# A nanobody against a DUF4431 domain-containing protein

The target was a DUF4431 domain-containing protein from Betaproteobacteria, possibly a single domain of the full protein.

Target sequence: MGIRIRVLSMSLASLFYLSANATNCLKYEPDVVALTGLLHRATFPGKPNFESVASGDEPETGFYLTLKQRICTQQDSGPDRQGHDSVNEVQLVLTPDQYDSLRPQIGKQVALRGQLFSSFTGHHHTDVLLRVTQ

Starting nanobody (VHH) sequence: QVQLQESGGGLVQAGGSLRLSCAASGRISSNYDMGWYRQAPGKERELVATIYSDGTTKYADSVRGRFTIARDNAKNTVYLQMNSLNPEDTAVYYCNAEEILGDGALFGPYWGQGTQVTVSS

Predicted complex (target, then binder):
């Protein structure tokens, strides 16, 4: 009585949720995406070891977007295209002009457009990064 | 923007040597890091070697002691000297360049088009 009815209902709903989530995940470059979130600074360890400022690594201060809504990304081929299921923060890759334009917006909610890639060097301090285009 | 041009790939017998070059052109500062990645058929692209702007180097374990990365800042060029090649080194080799400044990264990462290295037994 309950097993077949529960199994059919769970399978159909689970299948729809899994399919929708898989097809709704954002693609990496060259796809352009729009992300909204809190713009802020953060500092992470840089060269030579990318492990600890207290141990002598250079501090790297950059801009980050804490996302209003979590995203997922689709797995693709390459070290810069690894899929991630739940991303709530992205490091921004900016030109000098973009940096100057965004600096007054620190602490505010902003909407940014750009292309995604996944972390693959020690300079990449979030799982997914946004190369800002506009 | 920045363009990366790889060269120096080809066919070589096991035990042989090759030297890959990657020349950067366009707007790139002297503070960039450069690296070599490779992708064998049916495998993911993997790191081979990195040279940072301060001259520090890192190597994958599979190539340590056989491969040497070096840079010529005057030419904006990085080299990968590959010695004692074996068939497992057969892959397309990609150059990558990146600069992340403390105030939010300016350039890259950028990829070259790749150059084929084939090591015959």

Numbering is sequential along each chain and follows no antibody scheme. All structures and binding outcomes here were predicted by computer, and none was measured in an experiment.

The site on the target included a stretch from K47 to F50, strand residues such as T61, V93 and F117, a helix bearing P96, Y99 and R103, and a loop carrying F120, T121, H123 and H124. In the starting model, the binder's CDR2 met K47 and F50, its framework leaned on P79 and F120, and its CDR3 reached from the histidines to T61 and Y99. A script chose the substitutions, making each candidate from the parent sequence, meaning the best design up to that point.

## CDR3 along the histidine loop and the strands

The first candidate combined E98T and P109M in CDR3, and predicted binding was reduced. Binder E98 had hydrogen-bonded to target T121 and H124, whereas the shorter threonine only rested against H123. Methionine at 109 kept the proline's contact with target F120 but traded F117 for H124. Losing the glutamate's hydrogen bonds was a plausible cause, though the two substitutions were not separated.

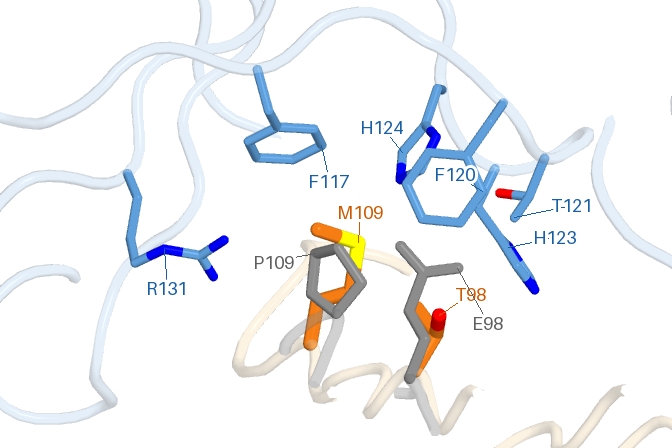
Binder substitutions E98T and P109M near target F117, F120, T121, H123 and H124, with old side chains in gray, new ones in orange and target residues in blue. Throughout, dashed lines are the polar contacts of just the one model drawn; the text follows the consensus of the predictions, so the two can differ.

With F107Q, the modelled interaction got stronger. The CDR3 phenylalanine had made no consistent contact with the target, while glutamine formed a hydrogen bond to the backbone of target L94. An amide may have suited this exposed backbone better than an unengaged aromatic ring, even though the backbone bond between binder G104 and target T61 disappeared. F107Q entered the parent sequence.

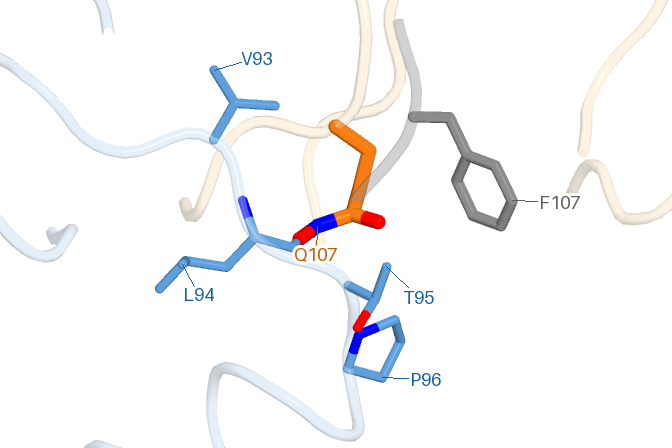
F107Q in the binder, beside target V93, L94, T95 and P96.

A105G left predicted binding essentially unchanged. Removing this CDR3 methyl group gave up packing against target Y99, and some framework contacts went too. Meanwhile, binder D103 gained a salt bridge to target R103, and the backbone of binder L106 gained a hydrogen bond to Y99. The gains and losses may have cancelled, and alanine was retained.

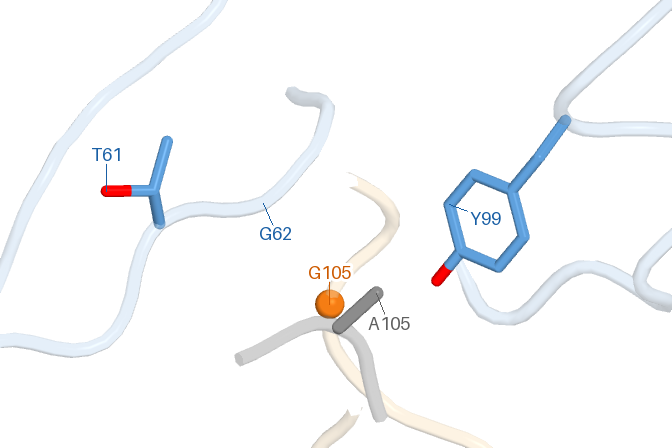
The binder's A105G substitution, with target T61, G62 and Y99.

G108Q, further along CDR3, greatly reduced predicted binding. The glycine had only grazed target V93, F117 and R131, and with glutamine the binder could not be placed reliably, leaving no new contacts to interpret. Glycine takes up little room and permits backbone angles that other residues resist, and either property could have mattered.

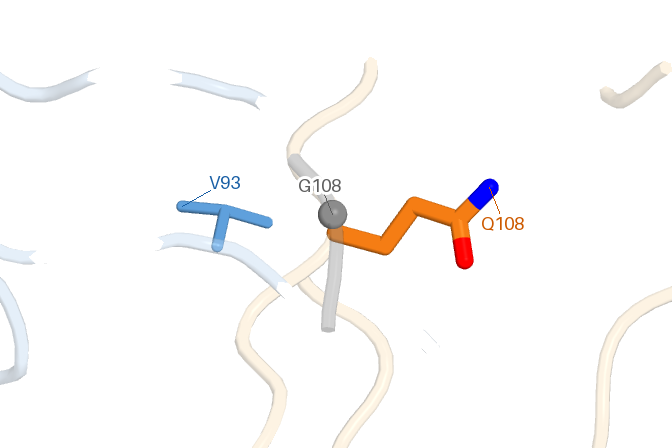
Binder position 108 with the G108Q substitution, next to target V93.

## CDR2 and CDR3 against the target's aromatic residues

Pairing Y52N in CDR2 with G104E in CDR3 weakened the modelled interaction. Binder Y52 had lain against target K47 and F50, but asparagine kept only the K47 contact. Where glycine had brushed target E60 and T61, glutamate packed against Y99 and formed a salt bridge with R103. That new charge pair did not rescue the candidate, whose cost could have come from losing the aromatic ring, the glycine or both.

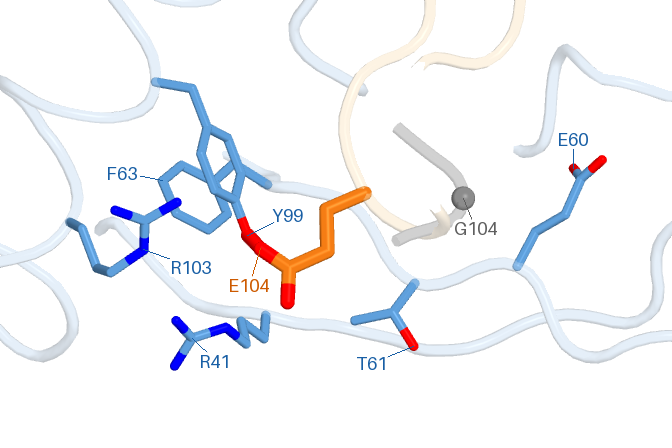
G104E in the binder, among target residues including E60, T61, Y99 and R103.

The next candidate carried P109V, and predicted binding improved by a large margin. The CDR3 proline had contacted target F117 and F120, with a backbone hydrogen bond to R131, while valine packed against F117 alone. Further away, binder Y52 gained contacts with target P48, and a salt bridge to target K47 passed from binder D33 to D54. The local contacts did not explain so large a gain; perhaps releasing proline's backbone constraint let the binder settle better. P109V was carried forward alongside F107Q.

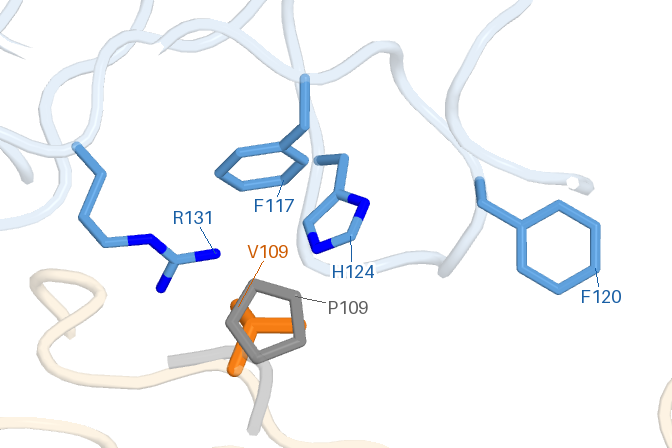
The binder's P109V substitution, facing target F117, F120, H124 and R131.

Y52F and L101Y together strengthened the modelled interaction. In CDR2, phenylalanine preserved the packing against target K47, P48 and F50, giving up the tyrosine's hydrogen bond to the P48 backbone. In CDR3, tyrosine met target P96 and Y99, as leucine had. Aromatic rings sit well against proline and other rings, which could have suited both patches, but neither substitution could be credited alone. Both joined the parent sequence.

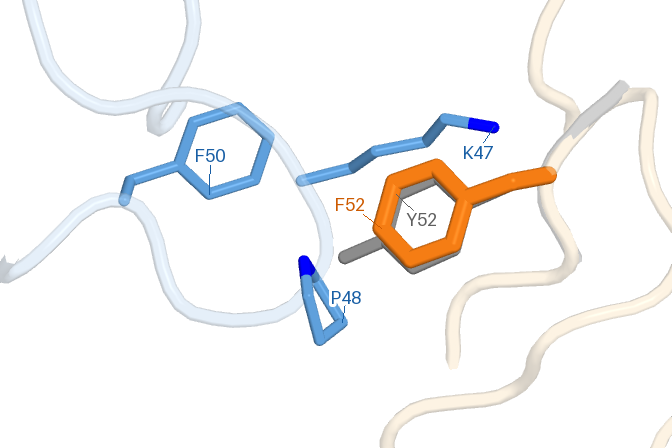
Y52F in the binder, with target K47, P48 and F50.

## The middle of CDR3, between the strands and the helix

G108D made the modelled interaction much weaker. Aspartate, like glycine, made only glancing contact with target V93, and the backbone of binder L106 lost its hydrogen bond to target Y99. The added side chain found no partner and may have disturbed the neighbouring backbone.

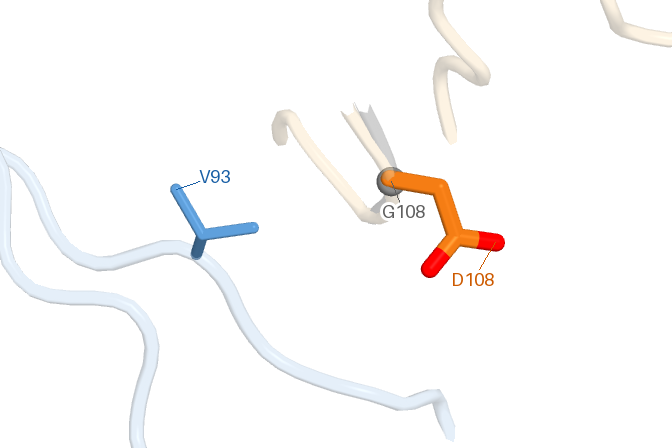
The binder's G108D substitution, alongside target V93.

Predicted binding fell steeply with G104R. Glycine had lightly touched target E60 and T61, and arginine merely skimmed T61, forming no salt bridge with E60. The adjacent binder residue, D103, lost its backbone hydrogen bond to T61, suggesting that this turn was sensitive to a large side chain. New framework contacts from binder W111 to target P79 and D80 did not make up the difference.

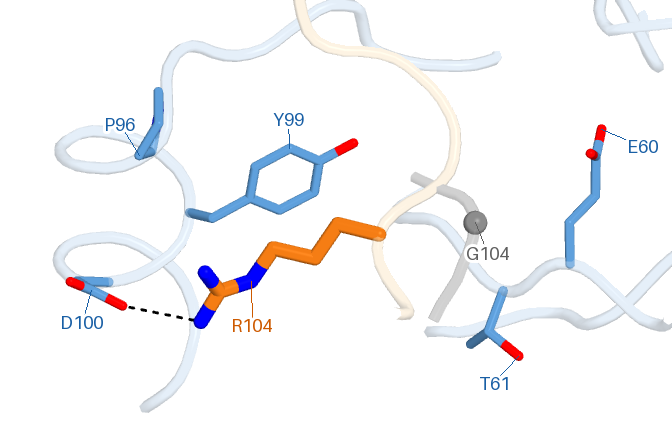
G104R in the binder, with target E60, T61, P96, Y99 and D100.

After D103S, predicted binding was about the same. Serine made the same backbone-to-backbone hydrogen bond with target T61 as aspartate had. A bond between main chains needs no particular side chain, which probably explained why the charge was dispensable. The parent sequence kept D103.

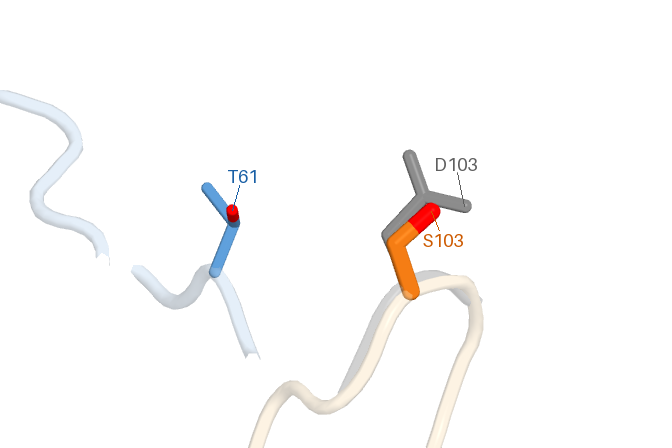
Binder substitution D103S, opposite target T61.

The L106W candidate showed a large reduction in predicted binding. Leucine had packed against target V93 while its backbone bonded to L94 and Y99. Tryptophan kept the V93 and L94 contacts and added packing and a hydrogen bond at target H123, but the Y99 bond vanished, as did the packing of binder E98 against H123. The bulky indole may have made its new contacts at the expense of the surrounding fit.

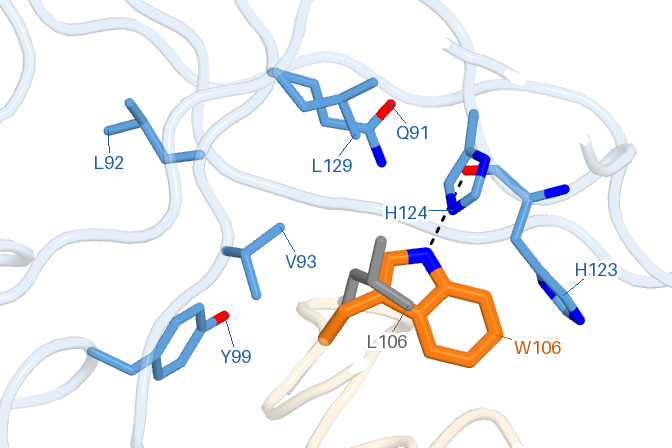
L106W in the binder, amid target residues including V93, Y99, H123 and H124.

Y101I made no appreciable difference to the modelled interaction. Isoleucine covered target P96 and Y99 as tyrosine had, although the backbone of binder L106 lost its bond to Y99. Leucine, tyrosine and isoleucine had all reached this face of the helix, so hydrophobic bulk seemed to matter more than an aromatic ring. Tyrosine stayed in the parent sequence.

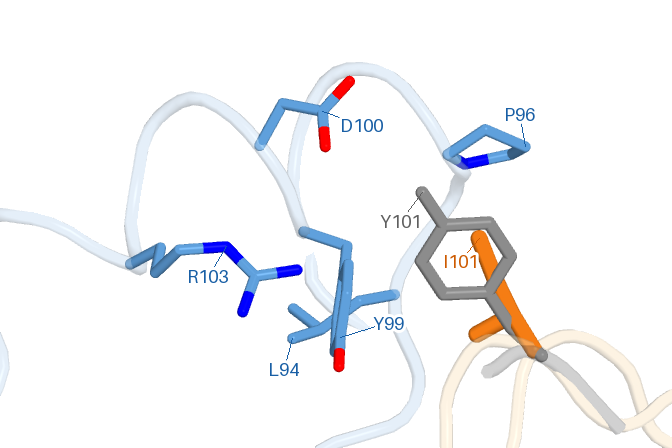
The binder's Y101I substitution, near target P96, Y99, D100 and R103.

## CDR2 beside the target's charged residues

With D54L, predicted binding was reduced. The aspartate had formed a salt bridge with target K47 while lying close to the like-charged E58. Leucine made no lasting contact with the target, though binder S53 picked up a hydrogen bond to K47. The salt bridge was apparently worth more than relief from any repulsion by E58.

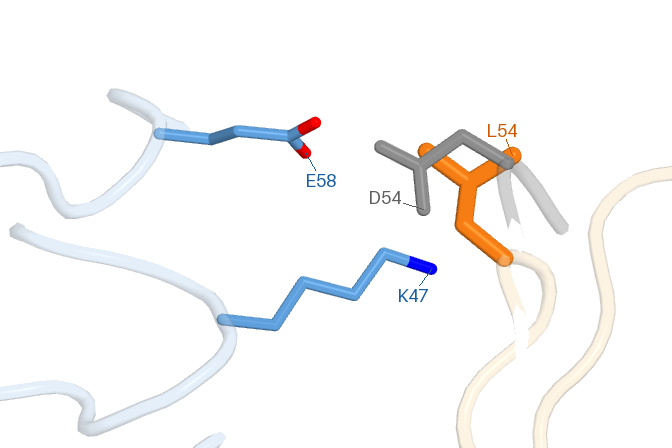
D54L in the binder, with target K47 and E58.

## The flanks and turn of CDR3

Combining E98N with L106V left the modelled interaction far weaker. In the parent sequence, binder E98 hydrogen-bonded to target T121 and H124, and binder L106 engaged V93, L94 and Y99. The candidate had no dependable bound arrangement, so its contacts could not be read. Shortening both side chains may have loosened two anchors at once, but the share of each was unknown.

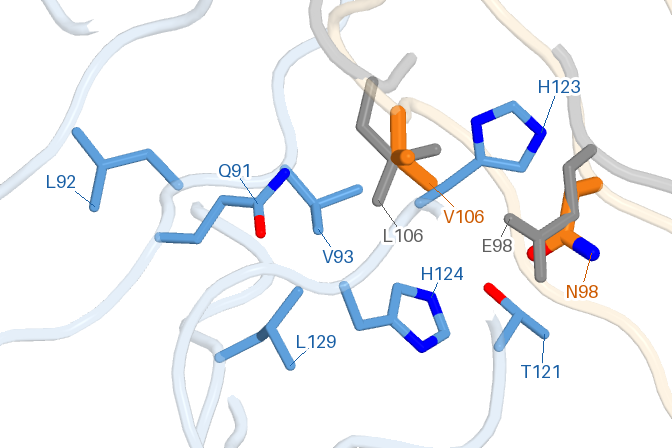
Binder substitutions E98N and L106V, with target residues including V93, T121, H123 and H124.

G108D together with V109N sharply reduced predicted binding. Both positions had made only light contact in the parent sequence. Aspartate now formed a salt bridge with target R131, and asparagine lay against F120, but binder D103 and A105 both lost their backbone bonds to target T61. The new contacts seemed to come at the cost of the loop's alignment. Because G108D had been very damaging alone, the result said little about V109N.

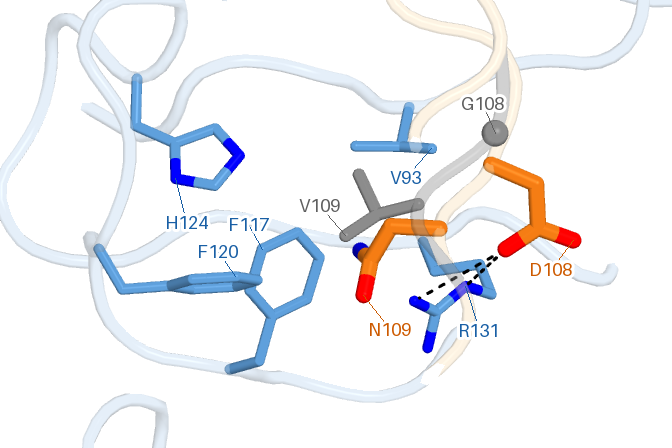
G108D and V109N in the binder, near target V93, F117, F120, H124 and R131.

G108E weakened the modelled interaction severely. Glycine had just reached target V93, and the longer glutamate only brushed V93, T95 and R131, while binder Y37 gained packing against target T121. These contacts did not account for the loss. Taken with the glutamine and aspartate candidates, the result pointed to a need for glycine's small size or flexibility, since charge alone could not explain them all.

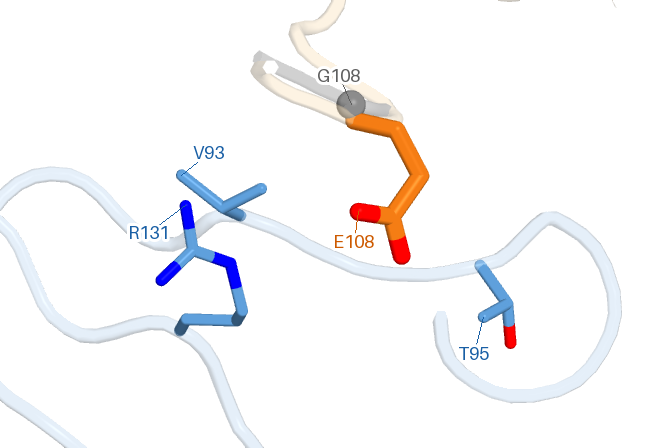
The binder's G108E substitution, beside target V93, T95 and R131.

For G104K, predicted binding was much reduced. Lysine packed against target E60, which glycine had scarcely touched, but binder D54 lost its salt bridge to target K47 and binder R45 lost contact with target F120. Changes so far from the substitution suggested a shift in how the binder sat. As with arginine, a long side chain appeared to fit this turn poorly.

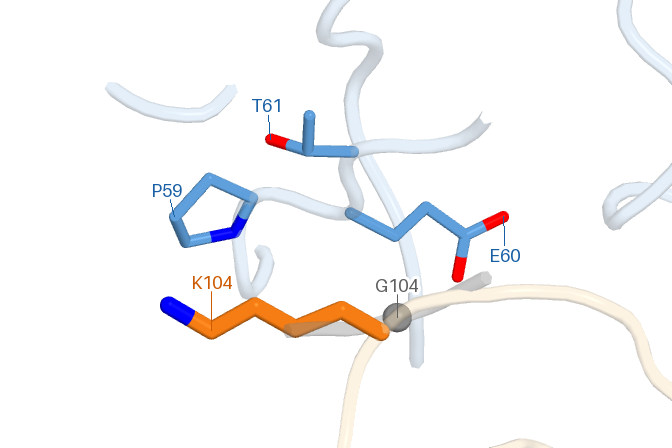
G104K in the binder, next to target P59, E60 and T61.

## The whole interface

The best design overall carried Y52F, L101Y, F107Q and P109V. Its predicted binding was greatly improved over the starting nanobody, and its interface was modelled with confidence.

Final sequence: QVQLQESGGGLVQAGGSLRLSCAASGRISSNYDMGWYRQAPGKERELVATIFSDGTTKYADSVRGRFTIARDNAKNTVYLQMNSLNPEDTAVYYCNAEEIYGDGALQGVYWGQGTQVTVSS

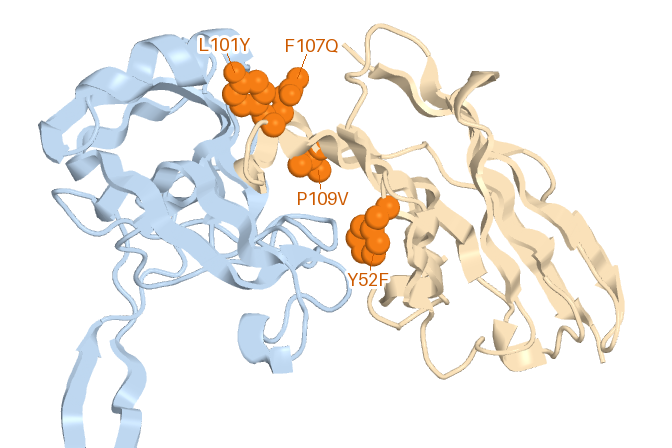
The whole final complex, with the target in pale blue, the binder in pale orange and the side chains that differ from the start as orange spheres.

The predictions favored a CDR3 that paired its backbone with the target's, through binder D103 and A105 at target T61 and binder L106 at target L94. Serine served as well as aspartate at 103, and glycine as well as alanine at 105, while leucine was preferred to tryptophan at 106. Position 101 accepted either tyrosine or isoleucine against target P96 and Y99. Valine was strongly favored over proline at 109, and glutamine was favored over phenylalanine at 107, although in the final model it packed against target P96 instead of bonding to L94.

Around that core, the favored design kept binder E98 hydrogen-bonded to target T121 and H124, though this glutamate was only ever replaced alongside another substitution. Binder D33 and I100 met target H123, and framework residues Y37, R45 and W111 gathered around target F120; none of these was varied. In CDR2, the models favored an aromatic ring at 52 against target K47, P48 and F50, and an acidic side chain at 54 to pair with K47.

The predictions argued most consistently against replacing binder G104 or G108, where every charged or polar replacement tried came with weaker modelled binding despite how little either glycine touched the target. They favored preserving those glycines and the backbone hydrogen bonds around them over adding bulk or new salt bridges to CDR3.